Reshaping a nanobody's interface with TusB

The nanobody covered a surface made of a short helix, the loop after it, and strands from both ends of the target chain, with methionines and other nonpolar side chains bordered by charged ones. The target was the sulfurtransferase complex subunit TusB from Salinimonas. All structures and outcomes here were computed predictions, untested by experiment.

Target sequence: MLISISNTTLSDDRLCMLRSMQNASVVLMGDGVYLCERLNDMGVDVMVYQPDAQTRGVDTSKYRTLNAASLVNLSDNHKTWVSW

Starting nanobody: QVQLVESGGGLVQAGGSLRLSCAASGRTSGIALMGWFRQAPGKEREFVAVVDWIDGTTDYAHSVKGRFTISRDNAKNTVYLQMNSLKPEDTAVYYCAVFLRSSSGEIEDYWGQGTQVTVSS

Predicted structure:
């Protein structure tokens, strides 16, 4: 399943779920790009939407990144997009 | 408003099986995910299993994979958890969770009151 995170607030239960899921694709976009270091440190494998990271000055050199075309391709491979 | 009612908990011997059910009622349009969490005394609540309500794909915590099976009945807005090969460390209160997409597109999280599972050795 595809989970997108677009803000900096996640509940403890959502974080626990992200840490424990084995088959989730996690995408950071909007203000969610600020969470990349925190989620990575918790063992969550994230992809970062590069345009949103660039406009926010977030360094993405350590993470997989997406552009608009690759984000569309990712969404086409998932029937369910959960926007957290 | 979504109400969640869990059932099927109880006392079972190690190696035994239980089947939990959770029925969602009220404003149930927009369910994206349904699943199970559990909380043992003195511990934080932990993820157990989830099913994608649209395409039926599942995910499991490592500690239960291969022993537990999540399934769904979309017509009844009900999720099930078949728990096999139960161990004393599976003893916990099991909570049903629903992740529901509101009309604004925001995801809302709803929780049941929980059902006790006790696995004796």
């Amino acid at each position: 399943m595809l989970i997108s995170i677009s803000n900096t607030t996640l509940s403890d239960d959502r974080l626990c779920m992200l840490r424990s899921m084995q088959n989730a694709s996690v995408v950071l976009m909007g203000d969610g790009v600020y969470l990349c270091e925190r989620l990575n440190d918790m063992g969550v494998d994230v992809m970062v939407y590069q345009p949103d990271a660039q406009t926010r000055g977030v360094d993405t050199s350590k993470y997989r990144t997406l552009n608009a075309a690759s984000l569309v391709n990712l969404s086409d491979n998932h029937k369910t997009w959960v926007s957290w | 408003q979504v109400q969640l009612v869990e059932s099927g908990g109880g006392l079972v011997q190690a190696g035994g099986s239980l089947r939990l059910s959770c029925a969602a009622s009220g404003r149930t349009s927009g369910i994206a995910l349904m699943g199970w969490f559990r909380q043992a005394p003195g511990k934080e609540r932990e993820f157990v299993a989830v099913v994608d309500w649209i395409d039926g794909t599942t995910d499991y915590a490592h500690s239960v994979k291969g022993r537990f099976t999540i399934s769904r009945d979309n017509a009844k807005n009900t999720v099930y958890l078949q728990m096999n090969s139960l161990k004393p460390e599976d003893t916990a209160v099991y909570y049903c969770a629903v992740f529901l997409r509101s009309s604004s597109g925001e995801i809302e999280d709803y929780w049941g009151q929980g059902t006790q599972v006790t696995v004796s050795s």

Numbering runs sequentially along each chain rather than by an antibody scheme. Every substitution was in the nanobody, and contact partners belong to TusB. Each candidate was made from and compared with the incumbent, the best design so far, initially the starting nanobody.

The first candidate was D55E/R101K/S102V. D55 in CDR2 rested against target K79, while in CDR3, R101 hydrogen-bonded to the backbone of target W81 and S102 had no stable partner. Predicted affinity was about level, and the incumbent stayed. The longer E55 bonded to the backbone of K79 and T80, but K101 let go of W81 and binder I54 left T80, so gains and losses may have cancelled.

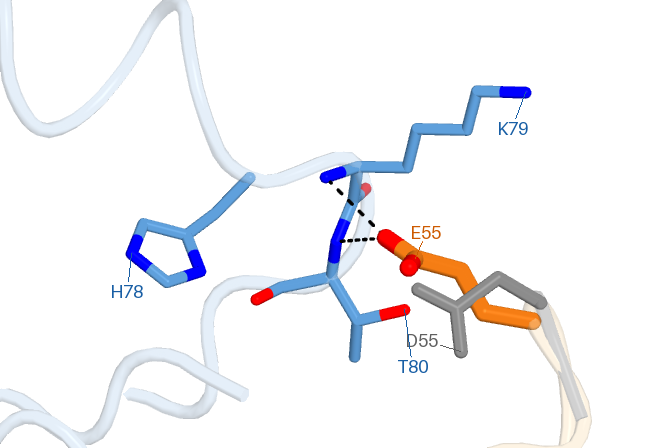
D55E beside target H78, K79 and T80, with the old side chain gray, the new one orange and target residues blue. Throughout, dashed lines are the polar contacts of just the one model drawn; the text counts only contacts that most of the models share.

D52T/D55Y/I107V changed D55 along with D52 in CDR2, which hydrogen-bonded to target T80, and I107 in CDR3, which lay against target V82 and W84 and bonded through its backbone to R14. Computed affinity turned out lower. T52 kept the T80 bond and Y55 stayed on K79, but the shorter V107 lost V82. Other strand contacts vanished too, a plausible cost that could not be assigned to one substitution.

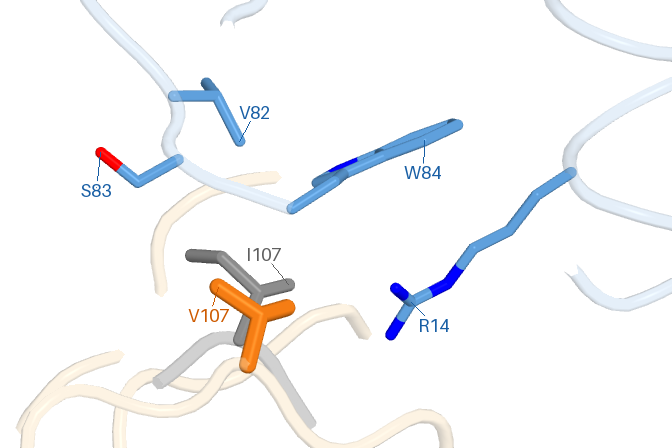
I107V with target R14, V82, S83 and W84.

D52V/D59S/E108W replaced D52, the partner of T80, and D59 in CDR2, which lay along target M21, Q22 and N23 and bonded to the backbone of the latter two. E108 in CDR3 only grazed R14. The predicted binding verdict was strongly unfavorable. The nanobody could not be placed reliably, perhaps because two hydrogen-bonding aspartates went at once.

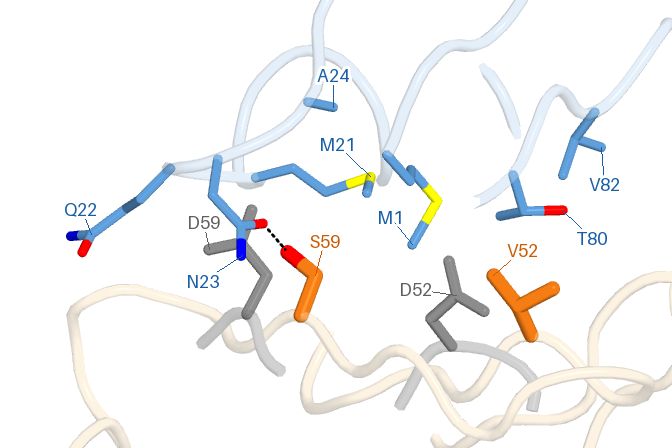
D59S and D52V with target M1, M21 to A24, T80 and V82.

D52Y alone put a large aromatic side chain in place of the aspartate bonded to target T80. It was expected to weaken binding greatly. Y52 touched only M1, and binder F99 lost target W84. Giving up the T80 bond with no polar contact in return probably hurt.

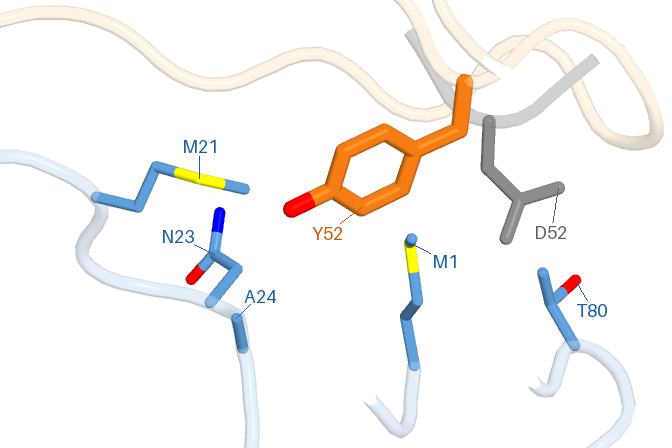
D52Y with target M1, M21, N23, A24 and T80.

D55E alone lengthened the acidic side chain lying against target K79. Compared with the incumbent, its modelled binding was judged equivalent, and it was not kept. E55 again bonded to the backbone of K79 and T80 while binder I54 lost T80, apparently an even trade.

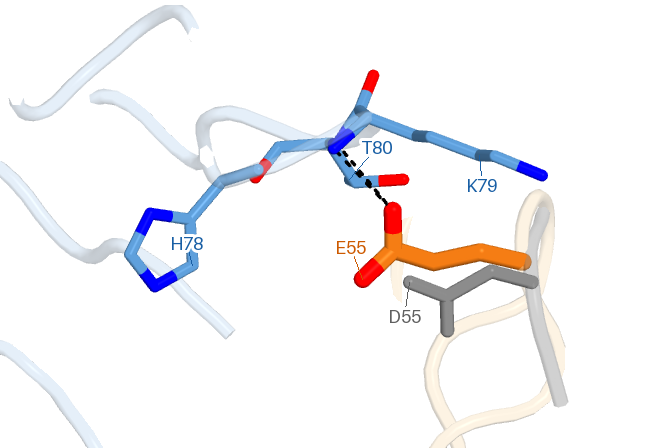
D55E with target H78, K79 and T80.

V50A trimmed a CDR2 valine that sat against M17 in the target helix. The variant showed a large loss of predicted affinity. A50 made no lasting contact, and although binder L33 picked up M17, contacts with target V82, W84 and Q22 were lost. The valine's bulk likely supported the surrounding nonpolar packing.

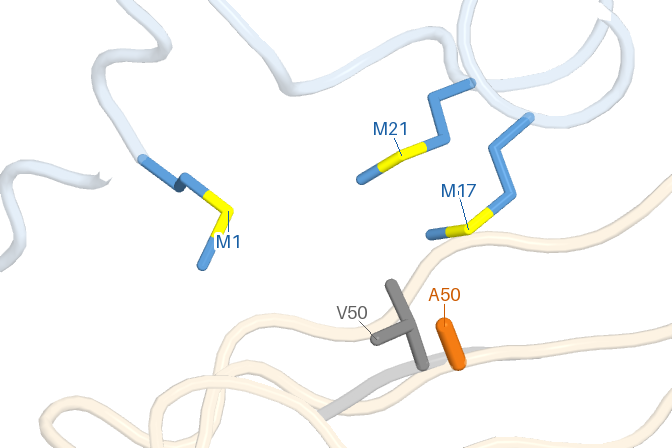
V50A with target M1, M17 and M21.

D59H exchanged the aspartate bonded to the backbone of target Q22 and N23. Predicted affinity came out lower. H59 touched only M21, and neighboring binder Y60 lost its backbone bond to Q22. A carboxylate can accept hydrogen bonds from adjacent backbone amides, an arrangement histidine probably could not copy.

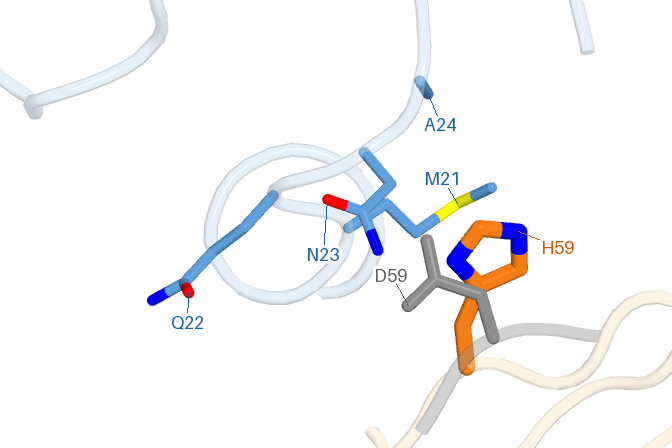
D59H with target M21, Q22, N23 and A24.

I107L moved the branch point of the side chain touching target V82 and W84. The computed binding verdict was neutral, leaving the incumbent in place. L107 kept W84 and the backbone bond to R14, and leaned on R14 instead of V82, which seemed to serve about as well.

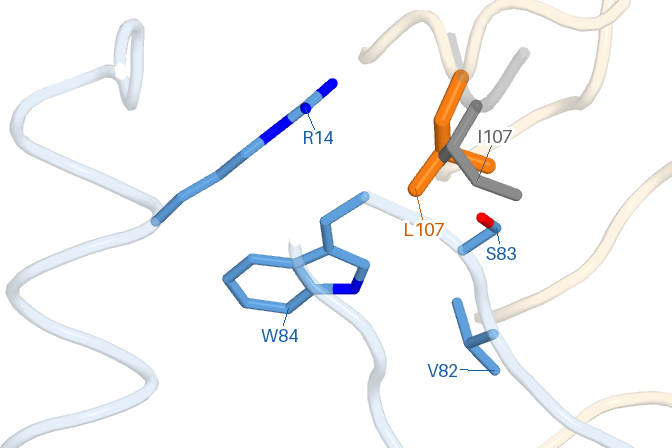
I107L with target R14, V82, S83 and W84.

D52I/E106G/E108Y removed the aspartate bonded to target T80 and two CDR3 glutamates, of which E106 had no regular partner and E108 brushed R14. The combination was expected to weaken binding. I52 touched M1 and T80, G106 skimmed S83, and Y108 held nothing. Isoleucine's inability to hydrogen-bond to T80 was a plausible cause, though it was not isolated.

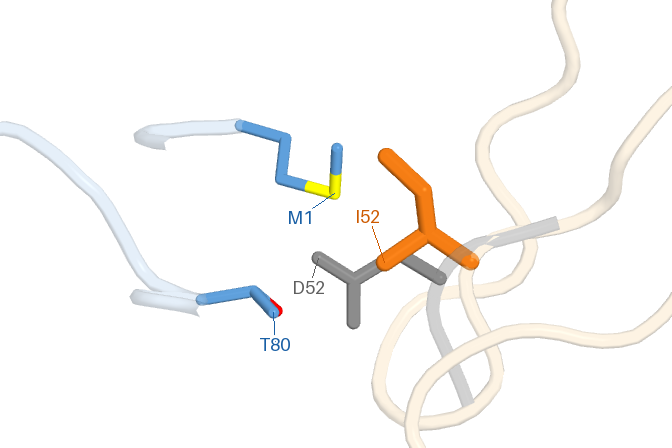
D52I with target M1 and T80.

G105S added a small polar side chain at a CDR3 position with no persistent target contact. Its predicted binding was judged equivalent to that of the incumbent, which remained. S105 found no partner either, which probably explained the indifference.

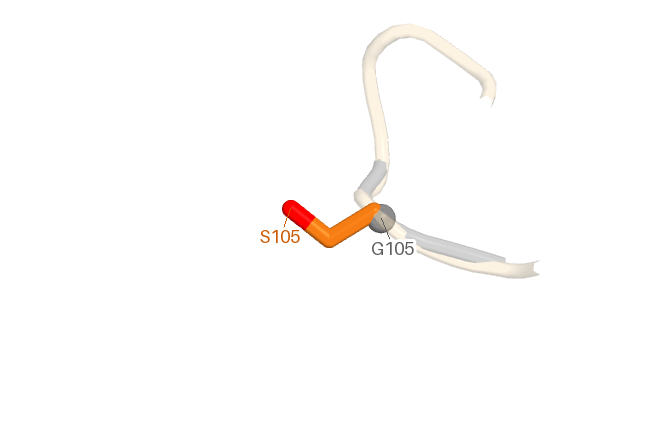
G105S, with no target residue near enough to draw.

A32W/D52F/R101M enlarged A32 in CDR1, which just reached target V82, and replaced the residues bonded to target T80 and W81. Predicted affinity fell steeply. No dependable binding arrangement emerged, so crowding by the new rings and the loss of polar bonds remained only possible explanations.

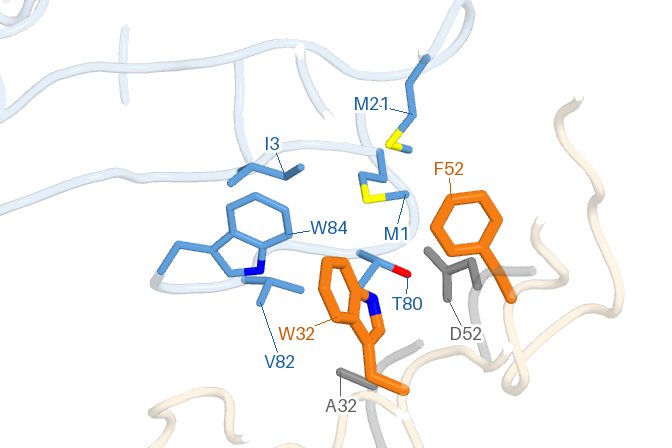
A32W and D52F with target M1, I3, M21, T80, V82 and W84.

T58K placed a lysine at a CDR2 position in marginal contact with target N23. Computed affinity turned out essentially unchanged, and the substitution was dropped. K58 bonded to N23 through its backbone, so the added charge apparently contributed little.

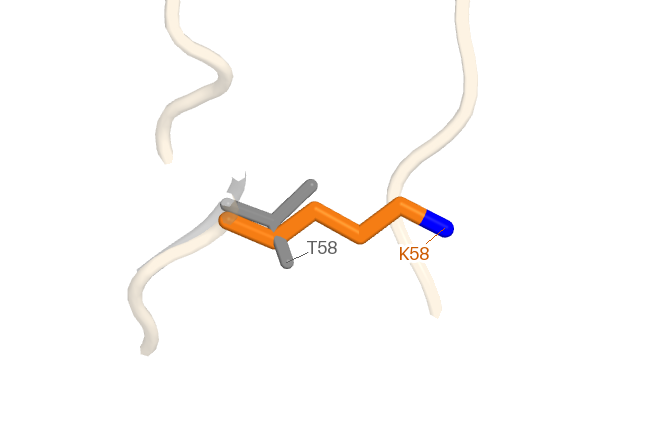
T58K, with no target residue close enough to show.

L33V/I54N/D55E altered L33 in CDR1, which nestled against target M1 and V82, together with I54 on T80 and D55 on K79. The modelled verdict on binding was strongly unfavorable. V33 kept only M1, N54 had no stable contact, and E55 lay on K79 without hydrogen bonds. Since D55E alone had been neutral, reduced nonpolar packing at position 33, 54 or both was the likelier cause.

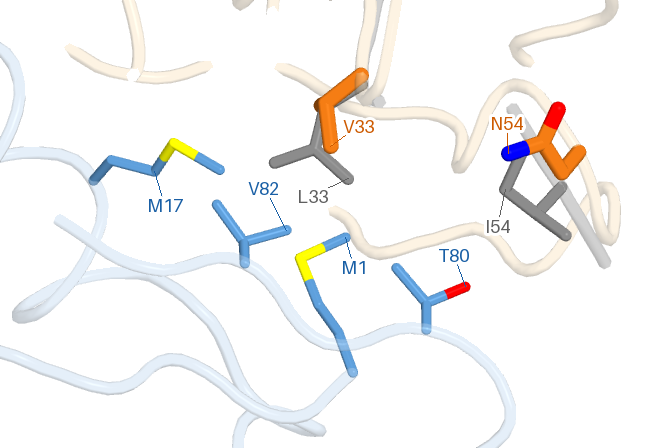
L33V and I54N with target M1, M17, T80 and V82.

D59I put a branched hydrocarbon where aspartate had held the backbone of target Q22 and N23. It was expected to weaken binding severely. The complex had no trustworthy geometry to inspect, but together with the histidine result, this suggested that the target loop needed the carboxylate's hydrogen bonds.

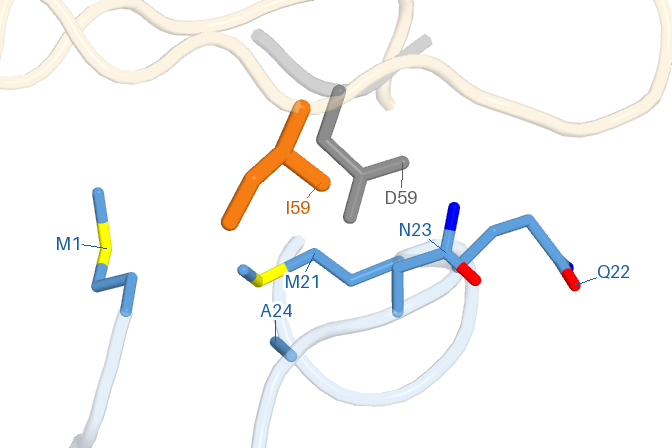
D59I with target M1 and M21 to A24.

D52V/G105Y/D109Y changed the partner of target T80, the unengaged G105, and D109 in CDR3, which formed a salt bridge with target R14. Against the incumbent, its computed binding was judged far worse. Its placement on TusB was uncertain. Neither valine nor tyrosine could supply the charge it replaced, but the share of each substitution was unknown.

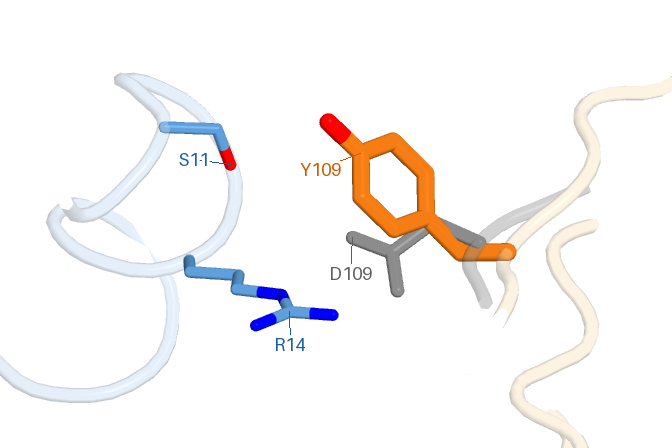
D109Y laid onto the earlier design's pose, with target S11 and R14.

I107T introduced a hydroxyl where isoleucine lay against target V82 and W84. The variant brought a gain in predicted affinity and became the incumbent. T107 kept W84 and the backbone bond to R14, and added hydrogen bonds to the backbone of S83 from both its side chain and its main chain. Pairing with this strand likely outweighed the contacts that binder I54 and R101 lost with T80 and W81.

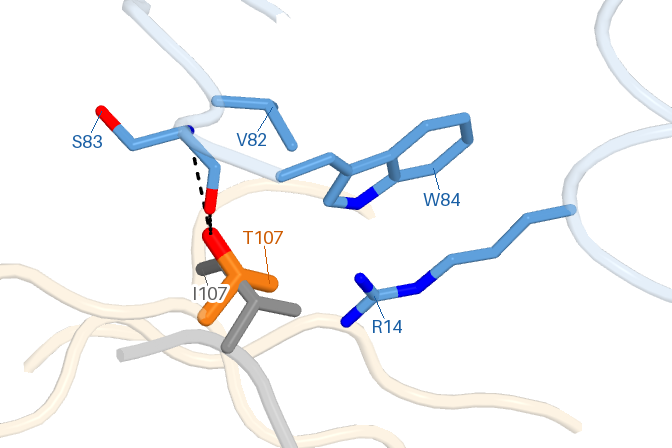
I107T with target R14, V82, S83 and W84.

D52Y/D55E/E106G was made on the T107 design, where D52 touched target M1 and bonded to T80, while D55 and E106 only grazed K79 and S83, respectively. Predicted affinity turned out higher, and all three substitutions were carried forward. Y52 lay against M1, M21, N23 and A24, bonding to the backbone of the last two. E55 touched K79 and bonded to T80 and the M1 backbone, while G106 still scarcely met S83.

D52Y alone had been very damaging and D55E alone neutral. Here E55 may have taken over the T80 bond, freeing tyrosine to engage the target loop, although contributions from G106 and the T107 background could not be separated.

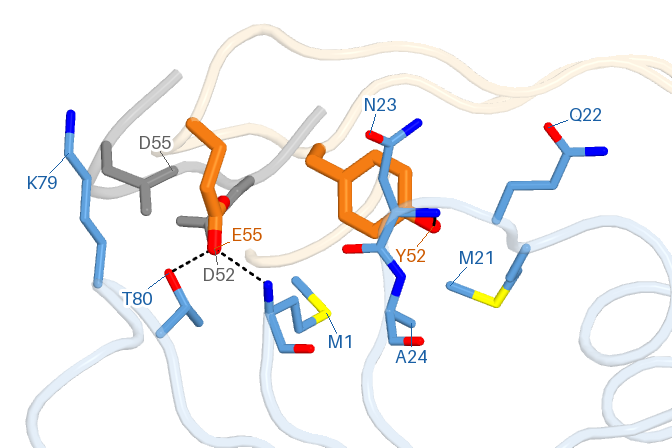
D52Y and D55E with target M1, M21 to A24, K79 and T80.

T107Y replaced the threonine that bonded to target R14 and S83 and rested on W84. The predicted binding verdict was strongly unfavorable, and the incumbent stood. No reliable complex was obtained. Tyrosine was probably too bulky for a site that had accommodated isoleucine, leucine and threonine, with its hydroxyl too far out to mimic threonine's.

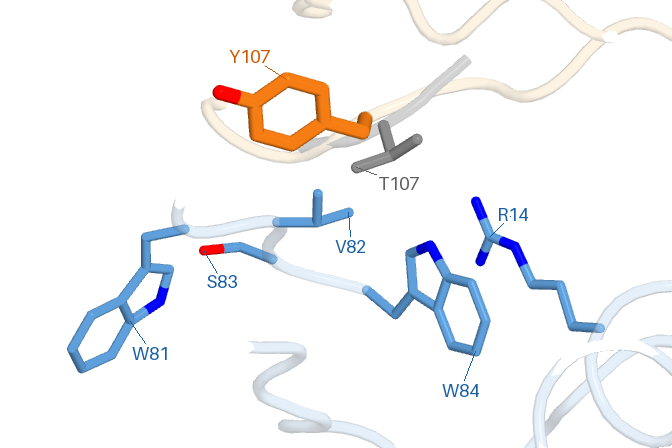
T107Y with target R14 and W81 to W84.

The best design overall carried D52Y/D55E/E106G/I107T. It was predicted to bind far better than the starting nanobody, with a confidently modelled interface.

Final sequence: QVQLVESGGGLVQAGGSLRLSCAASGRTSGIALMGWFRQAPGKEREFVAVVYWIEGTTDYAHSVKGRFTISRDNAKNTVYLQMNSLKPEDTAVYYCAVFLRSSSGGTEDYWGQGTQVTVSS

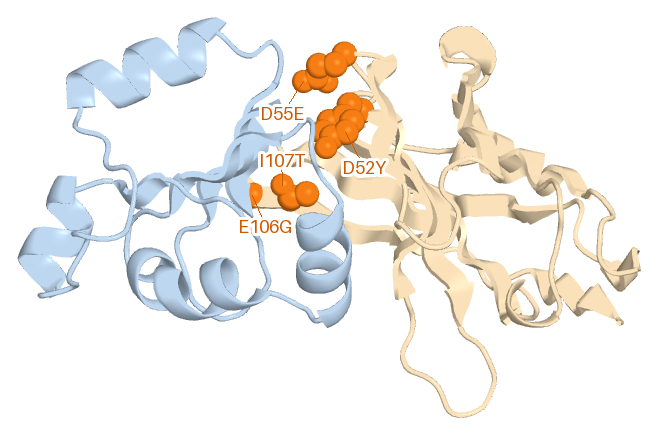
The whole final complex, with TusB pale blue, the nanobody pale orange and side chains that differ from the start as orange spheres.

Against TusB, the predictions favored a nonpolar center surrounded by hydrogen bonds to the target backbone. Binder F37, F47, V50 and F99 covered target M17, and L33 met M1 and M21. Binder R45 and D109 formed salt bridges with target D13 and R14, though neither was tested alone. The preferred side chains were valine at 50 for the helix, aspartate at 59 for the Q22 and N23 backbone, and threonine at 107 for the S83 backbone. Tyrosine at 52 was favored only in the company of E55, G106 and T107. The predictions argued against shrinking V50, replacing D59, putting a large ring at 107, or giving up the hydrogen bond to target T80 without another residue to supply it.